Scientist: One strand glutamine of our target, Replication factor A protein 3 from Mucorales, meets both chains of the starting antibody Fv.

The target is: MDKPTPRINSSLREKYIGQTVRVIGKLVSLSGDTAVLESTDNGQILVHVNGESRWGTDYIEVIGQVEPDFTLKEFKTTNLGNDFS

The starting design is: VH: EVQLVESGGGLVQPGGSLRLSCVASGLDLGTSILSWVRQAPGKGLEWVSAIDVFRDKTYYSDSVKGRFTISRDSSMNTLYLQMDSLRVEDTAVYFCARLEPRQGTSPNNVAFFFEYWGQGTLVTVSS VL: QSVVTQPPSVSAAPGQKVTISCSGGSFLGPRYTVSWYQQLPGTAPKLLIYDNSKRPSGIPDRFSGSKSGTSATLDITGLQTGDEADYYCGTFDFSTFETVFGGGTKLTVL

This is the structural model for those sequences.
Amino acid sequence: MDKPTPRINSSLREKYIGQTVRVIGKLVSLSGDTAVLESTDNGQILVHVNGESRWGTDYIEVIGQVEPDFTLKEFKTTNLGNDFS
Amino acid sequence: EVQLVESGGGLVQPGGSLRLSCVASGLDLGTSILSWVRQAPGKGLEWVSAIDVFRDKTYYSDSVKGRFTISRDSSMNTLYLQMDSLRVEDTAVYFCARLEPRQGTSPNNVAFFFEYWGQGTLVTVSS
Amino acid sequence: QSVVTQPPSVSAAPGQKVTISCSGGSFLGPRYTVSWYQQLPGTAPKLLIYDNSKRPSGIPDRFSGSKSGTSATLDITGLQTGDEADYYCGTFDFSTFETVFGGGTKLTVL
Repeated sequence: MDKPTPRINSSLREKYIGQTVRVIGKLVSLSGDTAVLESTDNGQILVHVNGESRWGTDYIEVIGQVEPDFTLKEFKTTNLGNDFS
Repeated sequence: EVQLVESGGGLVQPGGSLRLSCVASGLDLGTSILSWVRQAPGKGLEWVSAIDVFRDKTYYSDSVKGRFTISRDSSMNTLYLQMDSLRVEDTAVYFCARLEPRQGTSPNNVAFFFEYWGQGTLVTVSS
Repeated sequence: QSVVTQPPSVSAAPGQKVTISCSGGSFLGPRYTVSWYQQLPGTAPKLLIYDNSKRPSGIPDRFSGSKSGTSATLDITGLQTGDEADYYCGTFDFSTFETVFGGGTKLTVL
């Protein structure tokens, strides 16, 4: 019954409001509970960090819900390393 | 309620050293992007240095690289700027500021800006 | 070297409007947003505008900003003597973590 969580880029978020998505991006910054990723289409995504996610590499996959203001509410992160392409 | 307070400015001779401090209250420095911005007398604003505290990455303008070191002590909620090999052209008011990200009107853009500034501390480099 | 240009000064009478321009090569792309800062004499800069046109809480709507093509503008209407200050535009460069400021514009209210 589980449908695959779609992997999207920054520009596609408008079509997925209220849905859980996967986004790969390069970590630009983490400030307070707010992270900024640069997506594969060079768009920037503001992520509300949830819990004690370990943001340990430059490239991160985030699973989260797209909010009406286009931010991502983070559920899970996966570190992808520093040399992702 | 948010305050940034700089200290440690003063008069120093060329070639000397100073350490500036910026103490924060009402915000957590532990995951902040913090910057030093300076302003020479009668001149404009000049970015000096930044630290991405979470990733422990530091950045410097070319004019100070190799002479200035930005660091922090999260247990004391304090940002530092160690200034070595000071020159007359380093004479300025030094401001501490926190970089803020906000979701922009466009979904693909995040705005970055300085919402919180200290009042500055004066460094005078003179013989 | 910063390539962000502002007029060095502008002036107008109380109650009138001024426009302060901000232009430069690299921050003209769609990825950049512009912020504006007011610096009253002897004080720290204060944020007036972020994300090209948004006002933080407490900034009156007689301050407005826009960005179009290769430039950004700050408009100030209903000028007051208390608006006499230096005004700076700024952009953030994600790759260097540098904030690039314009050279500043001195507003005189005559």

Colleague: That is Q44, touched by VH N108, VH V110 and VL F94. Numbering is sequential along each chain, and residues without VH or VL belong to the target. All structures and binding changes here are computed, not measured.

Scientist: VL P30, in CDR-L1, has no lasting target contact. Any binding benefit from VL P30→G?

Colleague: No predicted benefit, no harm. Glycine makes no lasting contact either, which probably explains the tolerance. Proline stays.

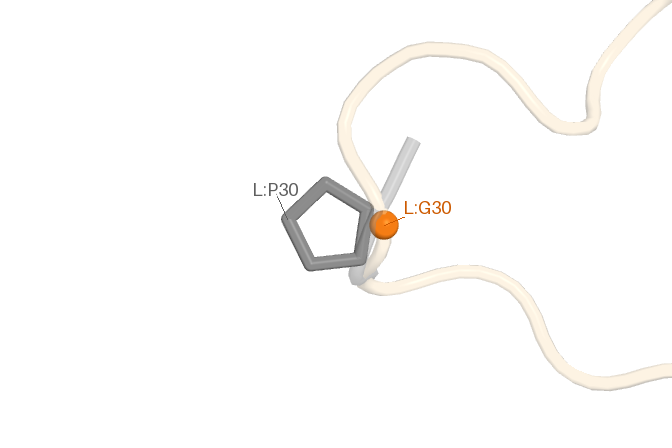
VL P30→G, with the old side chain gray and the new orange; target residues, blue in close-ups, are too distant to appear here. These views use one predicted model apiece and draw its polar contacts as dashes; the text counts only contacts that most of the models share.

Scientist: Next door, VL R31 forms a salt bridge with E38. Is the VL R31→Y candidate worse at binding than the starting design?

Colleague: Yes, predicted to be far worse, so arginine stays. The model cannot place this candidate reliably. Lost charge or an awkwardly bulky ring could be responsible.

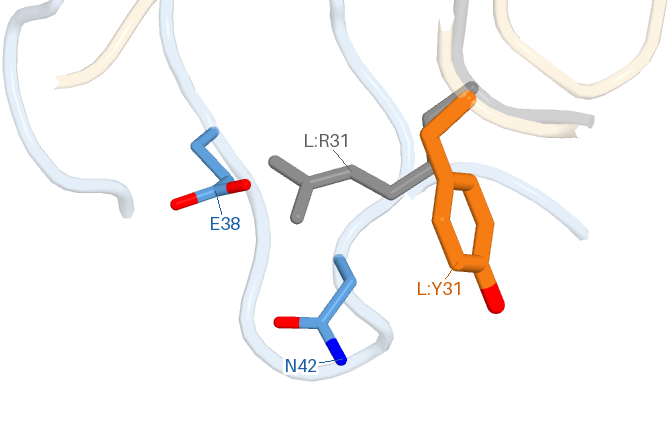
VL R31→Y laid onto the earlier design's pose, with E38 and N42.

Scientist: VH F54, in CDR-H2, rests against L30 and W55. Following VH F54→N, how does binding compare?

Colleague: It is predicted to be far better. Asparagine still touches L30 and hydrogen-bonds to its backbone, as VH D52 now does too. Some contacts go, including the salt bridge from VH R55 to D58. A smaller polar group seems to suit this exposed strand backbone better than a ring that cannot hydrogen-bond to it. This becomes the best design so far.

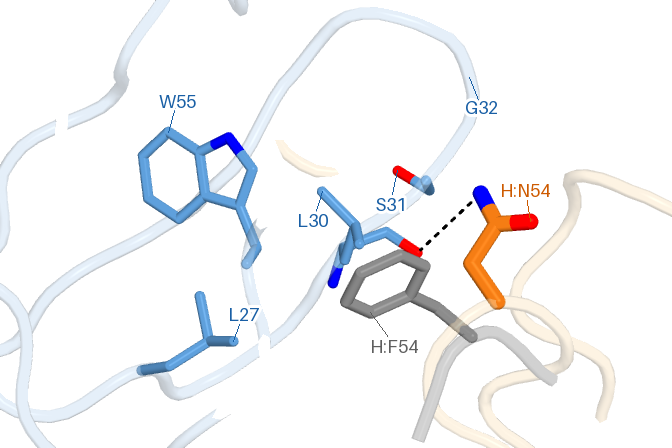
VH F54→N, with L27, L30, S31, G32 and W55.

Scientist: VH V110, in CDR-H3, nestles among V36, Q44, I45 and L46, and its backbone hydrogen-bonds to Q44. Any benefit from VH V110→L?

Colleague: None. It's a large predicted liability, with no trustworthy bound structure. Leucine is also hydrophobic but reaches farther and branches differently, so the space may be closely fitted to valine.

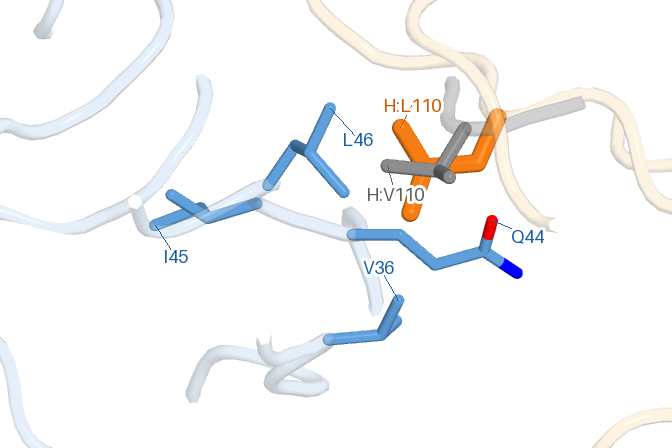
VH V110→L, with V36, Q44, I45 and L46.

Scientist: VH N109 only grazes Q44. Is VH N109→L worse at binding than the best design so far?

Colleague: Yes, worse in the prediction. Leucine grazes Q44 too, and VL F94 gains contact with V28, so the contacts don't explain the loss.

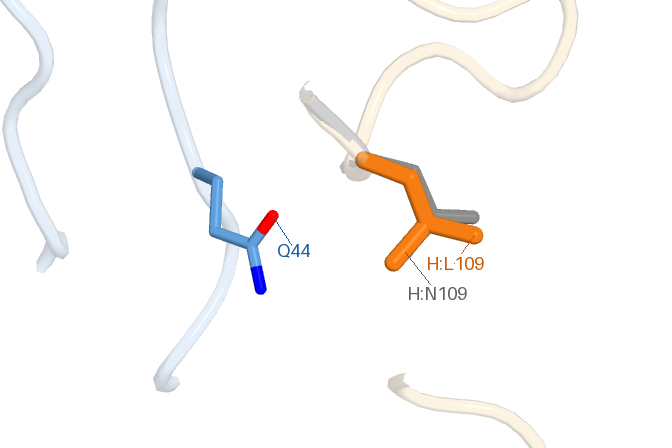
VH N109→L, with Q44.

Scientist: VL R31 now has a backbone hydrogen bond to Q44 alongside its E38 salt bridge. How does binding compare following VL R31→Q?

Colleague: It is modelled as comparable. Glutamine keeps the hydrogen bond and loses the salt bridge, so the charge looks dispensable. Tyrosine's problem may therefore be shape, although that candidate lacks VH F54→N. Arginine stays.

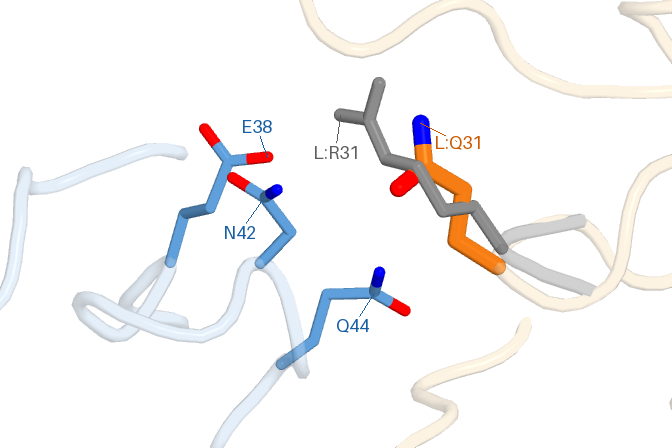
VL R31→Q, with E38, N42 and Q44.

Scientist: VH F112, in CDR-H3, lies against S29 and V36. Does binding gain from VH F112→W?

Colleague: No, it's a predicted liability. Tryptophan keeps both contacts, reaches V28 and hydrogen-bonds to Q44, but VH V110 loses its backbone bond to Q44. The larger ring may win its contacts by disturbing the loop's fit.

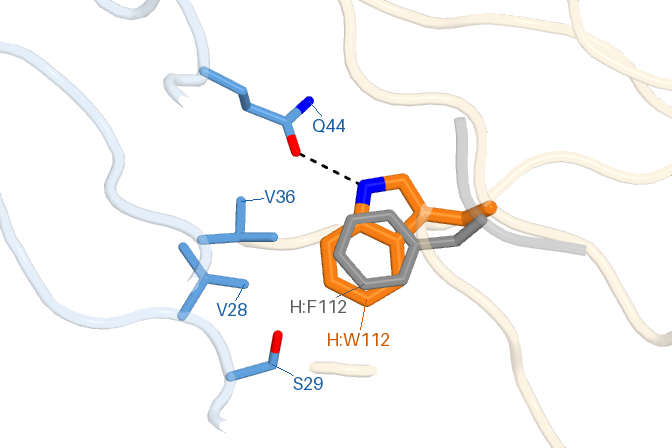
VH F112→W, with V28, S29, V36 and Q44.

Scientist: VH T31, in CDR-H1, pairs backbone to backbone with G32. Is the VH T31→R candidate a worse binder?

Colleague: No, the two are predicted to be comparable. Arginine keeps that bond, leans on G32 and adds a salt bridge to D33. Surface charge pairs often barely repay the cost of shedding water, which may apply here. Threonine stays.

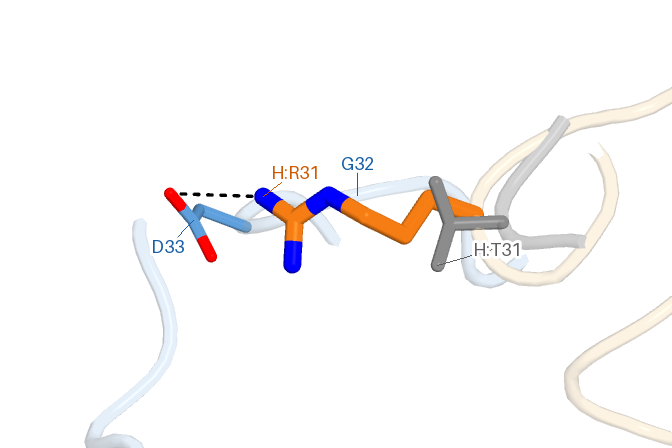
VH T31→R, with G32 and D33.

Scientist: VH N54 touches L30 and hydrogen-bonds to its backbone. Following VH N54→D, how does the binder compare with the best design so far?

Colleague: It is expected to bind comparably. Aspartate still touches L30 but bonds to the G32 backbone instead. Small size and polarity seem to matter more than charge, and asparagine stays.

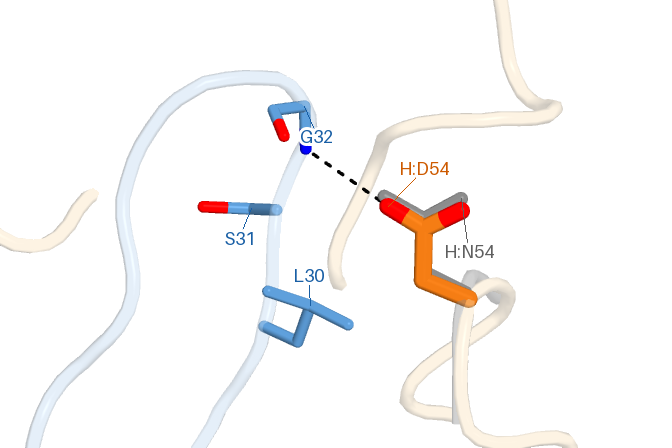
VH N54→D, with L30, S31 and G32.

Scientist: VL F94, in CDR-L3, sits against Q44. Any binding benefit from VL F94→R?

Colleague: None, predicted binding weakens. Yet arginine touches V28 and Q44, forms a salt bridge with E38 and bonds to the N42 backbone. Perhaps confining a flexible, charged side chain costs more than those contacts return.

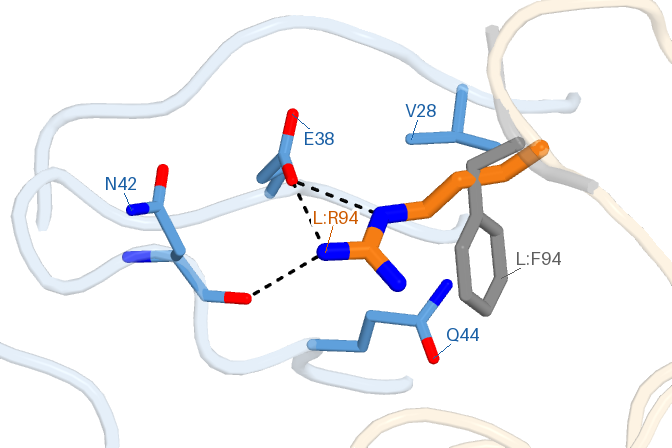
VL F94→R, with V28, E38, N42 and Q44.

Scientist: Back to VH V110, surrounded by V36, Q44, I45 and L46. Is VH V110→W worse at binding?

Colleague: Yes, far worse by prediction, and no dependable binding arrangement emerges. Together with leucine, this suggests there is little room for anything larger than valine.

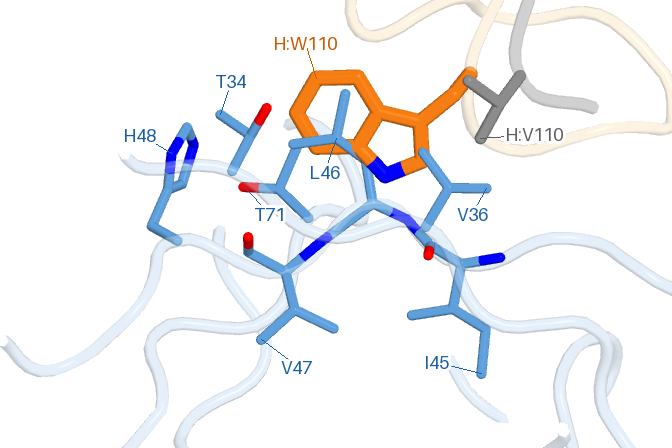
VH V110→W laid onto the earlier design's pose, with target residues including V36, I45 and L46.

Scientist: VH P101, in CDR-H3, lightly brushes S31, T34, V36 and L46. Where does binding stand following VH P101→A?

Colleague: About level, as computed. Alanine brushes V36 and L46, and VH I33 picks up S29. The proline ring apparently contributes little, but without a gain the substitution is not carried forward.

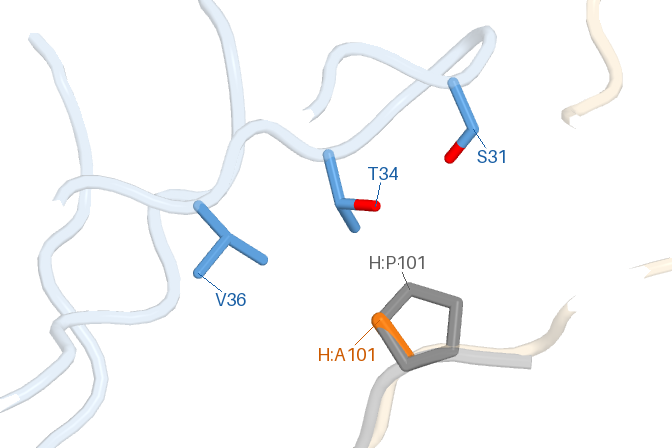
VH P101→A, with S31, T34 and V36.

Scientist: VH F112 still rests on S29 and V36. Any benefit from VH F112→P?

Colleague: None. It's a severe predicted liability, and the complex is too uncertain to read contacts from. Proline removes the aromatic surface and restricts the backbone, either of which could unsettle CDR-H3.

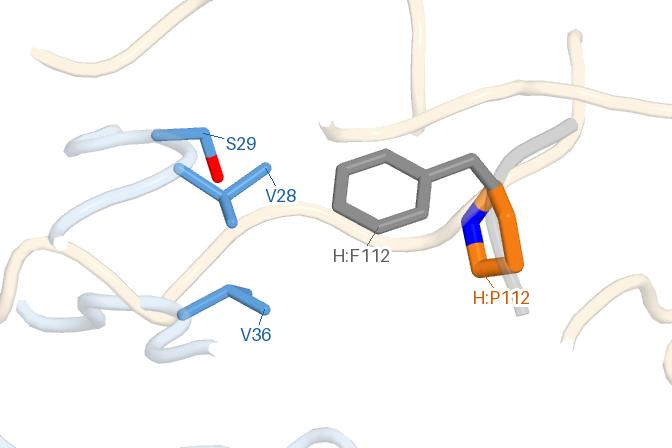
VH F112→P laid onto the earlier design's pose, with V28, S29 and V36.

Scientist: VH N109 has just its glancing contact with Q44. Is VH N109→S worse than the best design so far?

Colleague: Yes, predicted binding is worse. Serine keeps that faint contact, and VL R31 gains a bond to the N42 backbone, so again the contacts offer no explanation. Since leucine also falls short, asparagine may help shape the loop.

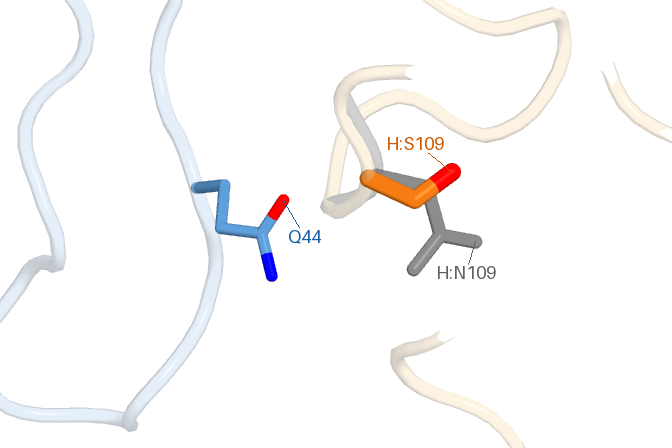
VH N109→S, with Q44.

Scientist: VH V53, in CDR-H2, makes no persistent target contact. Following VH V53→G, how does binding compare?

Colleague: It is predicted to be better. Glycine only skims L30, but neighbouring VH N54 now bonds to L30 backbone to backbone, replacing its earlier bond. It also touches S31 and hydrogen-bonds to the G32 backbone. Glycine's flexibility probably lets the loop settle against the strand. This becomes the best design so far.

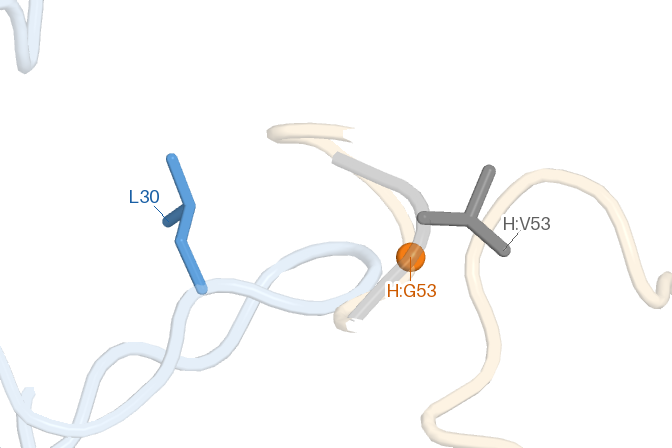
VH V53→G, with L30.

Scientist: VH I33, in CDR-H1, contacts S31. Any binding benefit from VH I33→F?

Colleague: None, it's a large predicted liability. Phenylalanine meets S29 instead, and VH N54 loses its S31 contact and its bonds to L30 and G32. The ring plausibly wedges CDR-H2 away from the strand, and isoleucine stays.

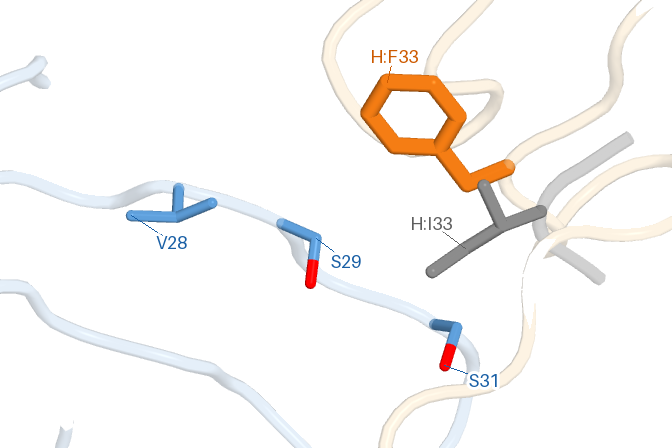
VH I33→F, with V28, S29 and S31.

Scientist: Which design comes out best overall?

Colleague: The one carrying VH V53→G/F54→N. It is predicted to bind far better than the start, with a confidently modelled interface.

Its sequence is: VH: EVQLVESGGGLVQPGGSLRLSCVASGLDLGTSILSWVRQAPGKGLEWVSAIDGNRDKTYYSDSVKGRFTISRDSSMNTLYLQMDSLRVEDTAVYFCARLEPRQGTSPNNVAFFFEYWGQGTLVTVSS VL: QSVVTQPPSVSAAPGQKVTISCSGGSFLGPRYTVSWYQQLPGTAPKLLIYDNSKRPSGIPDRFSGSKSGTSATLDITGLQTGDEADYYCGTFDFSTFETVFGGGTKLTVL

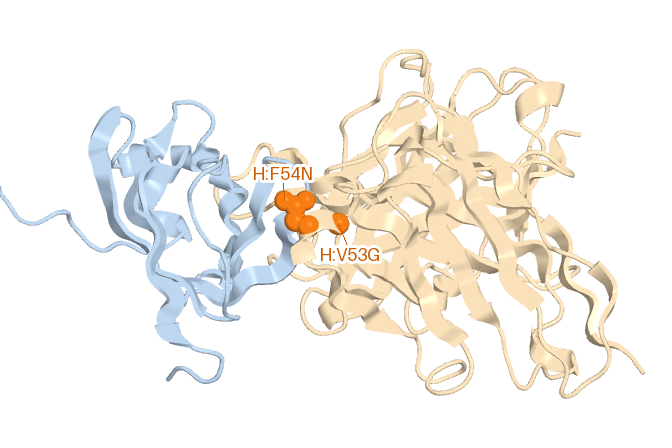
The whole final complex, with the target pale blue, the binder pale orange and VH V53→G/F54→N as orange spheres.

Scientist: So what does this target want from a binder?

Colleague: The predictions favor hydrogen bonds to exposed backbone and closely sized packing. Along L30 to G32, they favor a small polar residue at VH 54, asparagine or aspartate, and flexible glycine at VH 53. VH T31 and VH D52 also bond to that stretch, with isoleucine at VH 33 alongside.

Around V36 and Q44, they favor compact valine at VH 110, phenylalanine at VH 112 and VL 94, and asparagine at VH 109 despite its slight contact. VL 31 accepts a long polar side chain, arginine or glutamine. VH P107 and VH N108 reach the helical residues between S10 and E14, though no substitution tests them.

The predictions argue against extra bulk at VH 33, VH 110 and VH 112, proline at VH 112, phenylalanine at VH 54, tyrosine at VL 31 and arginine at VL 94. Neither added salt bridge improves predicted binding, so fit appears to count for more here than extra charge pairs.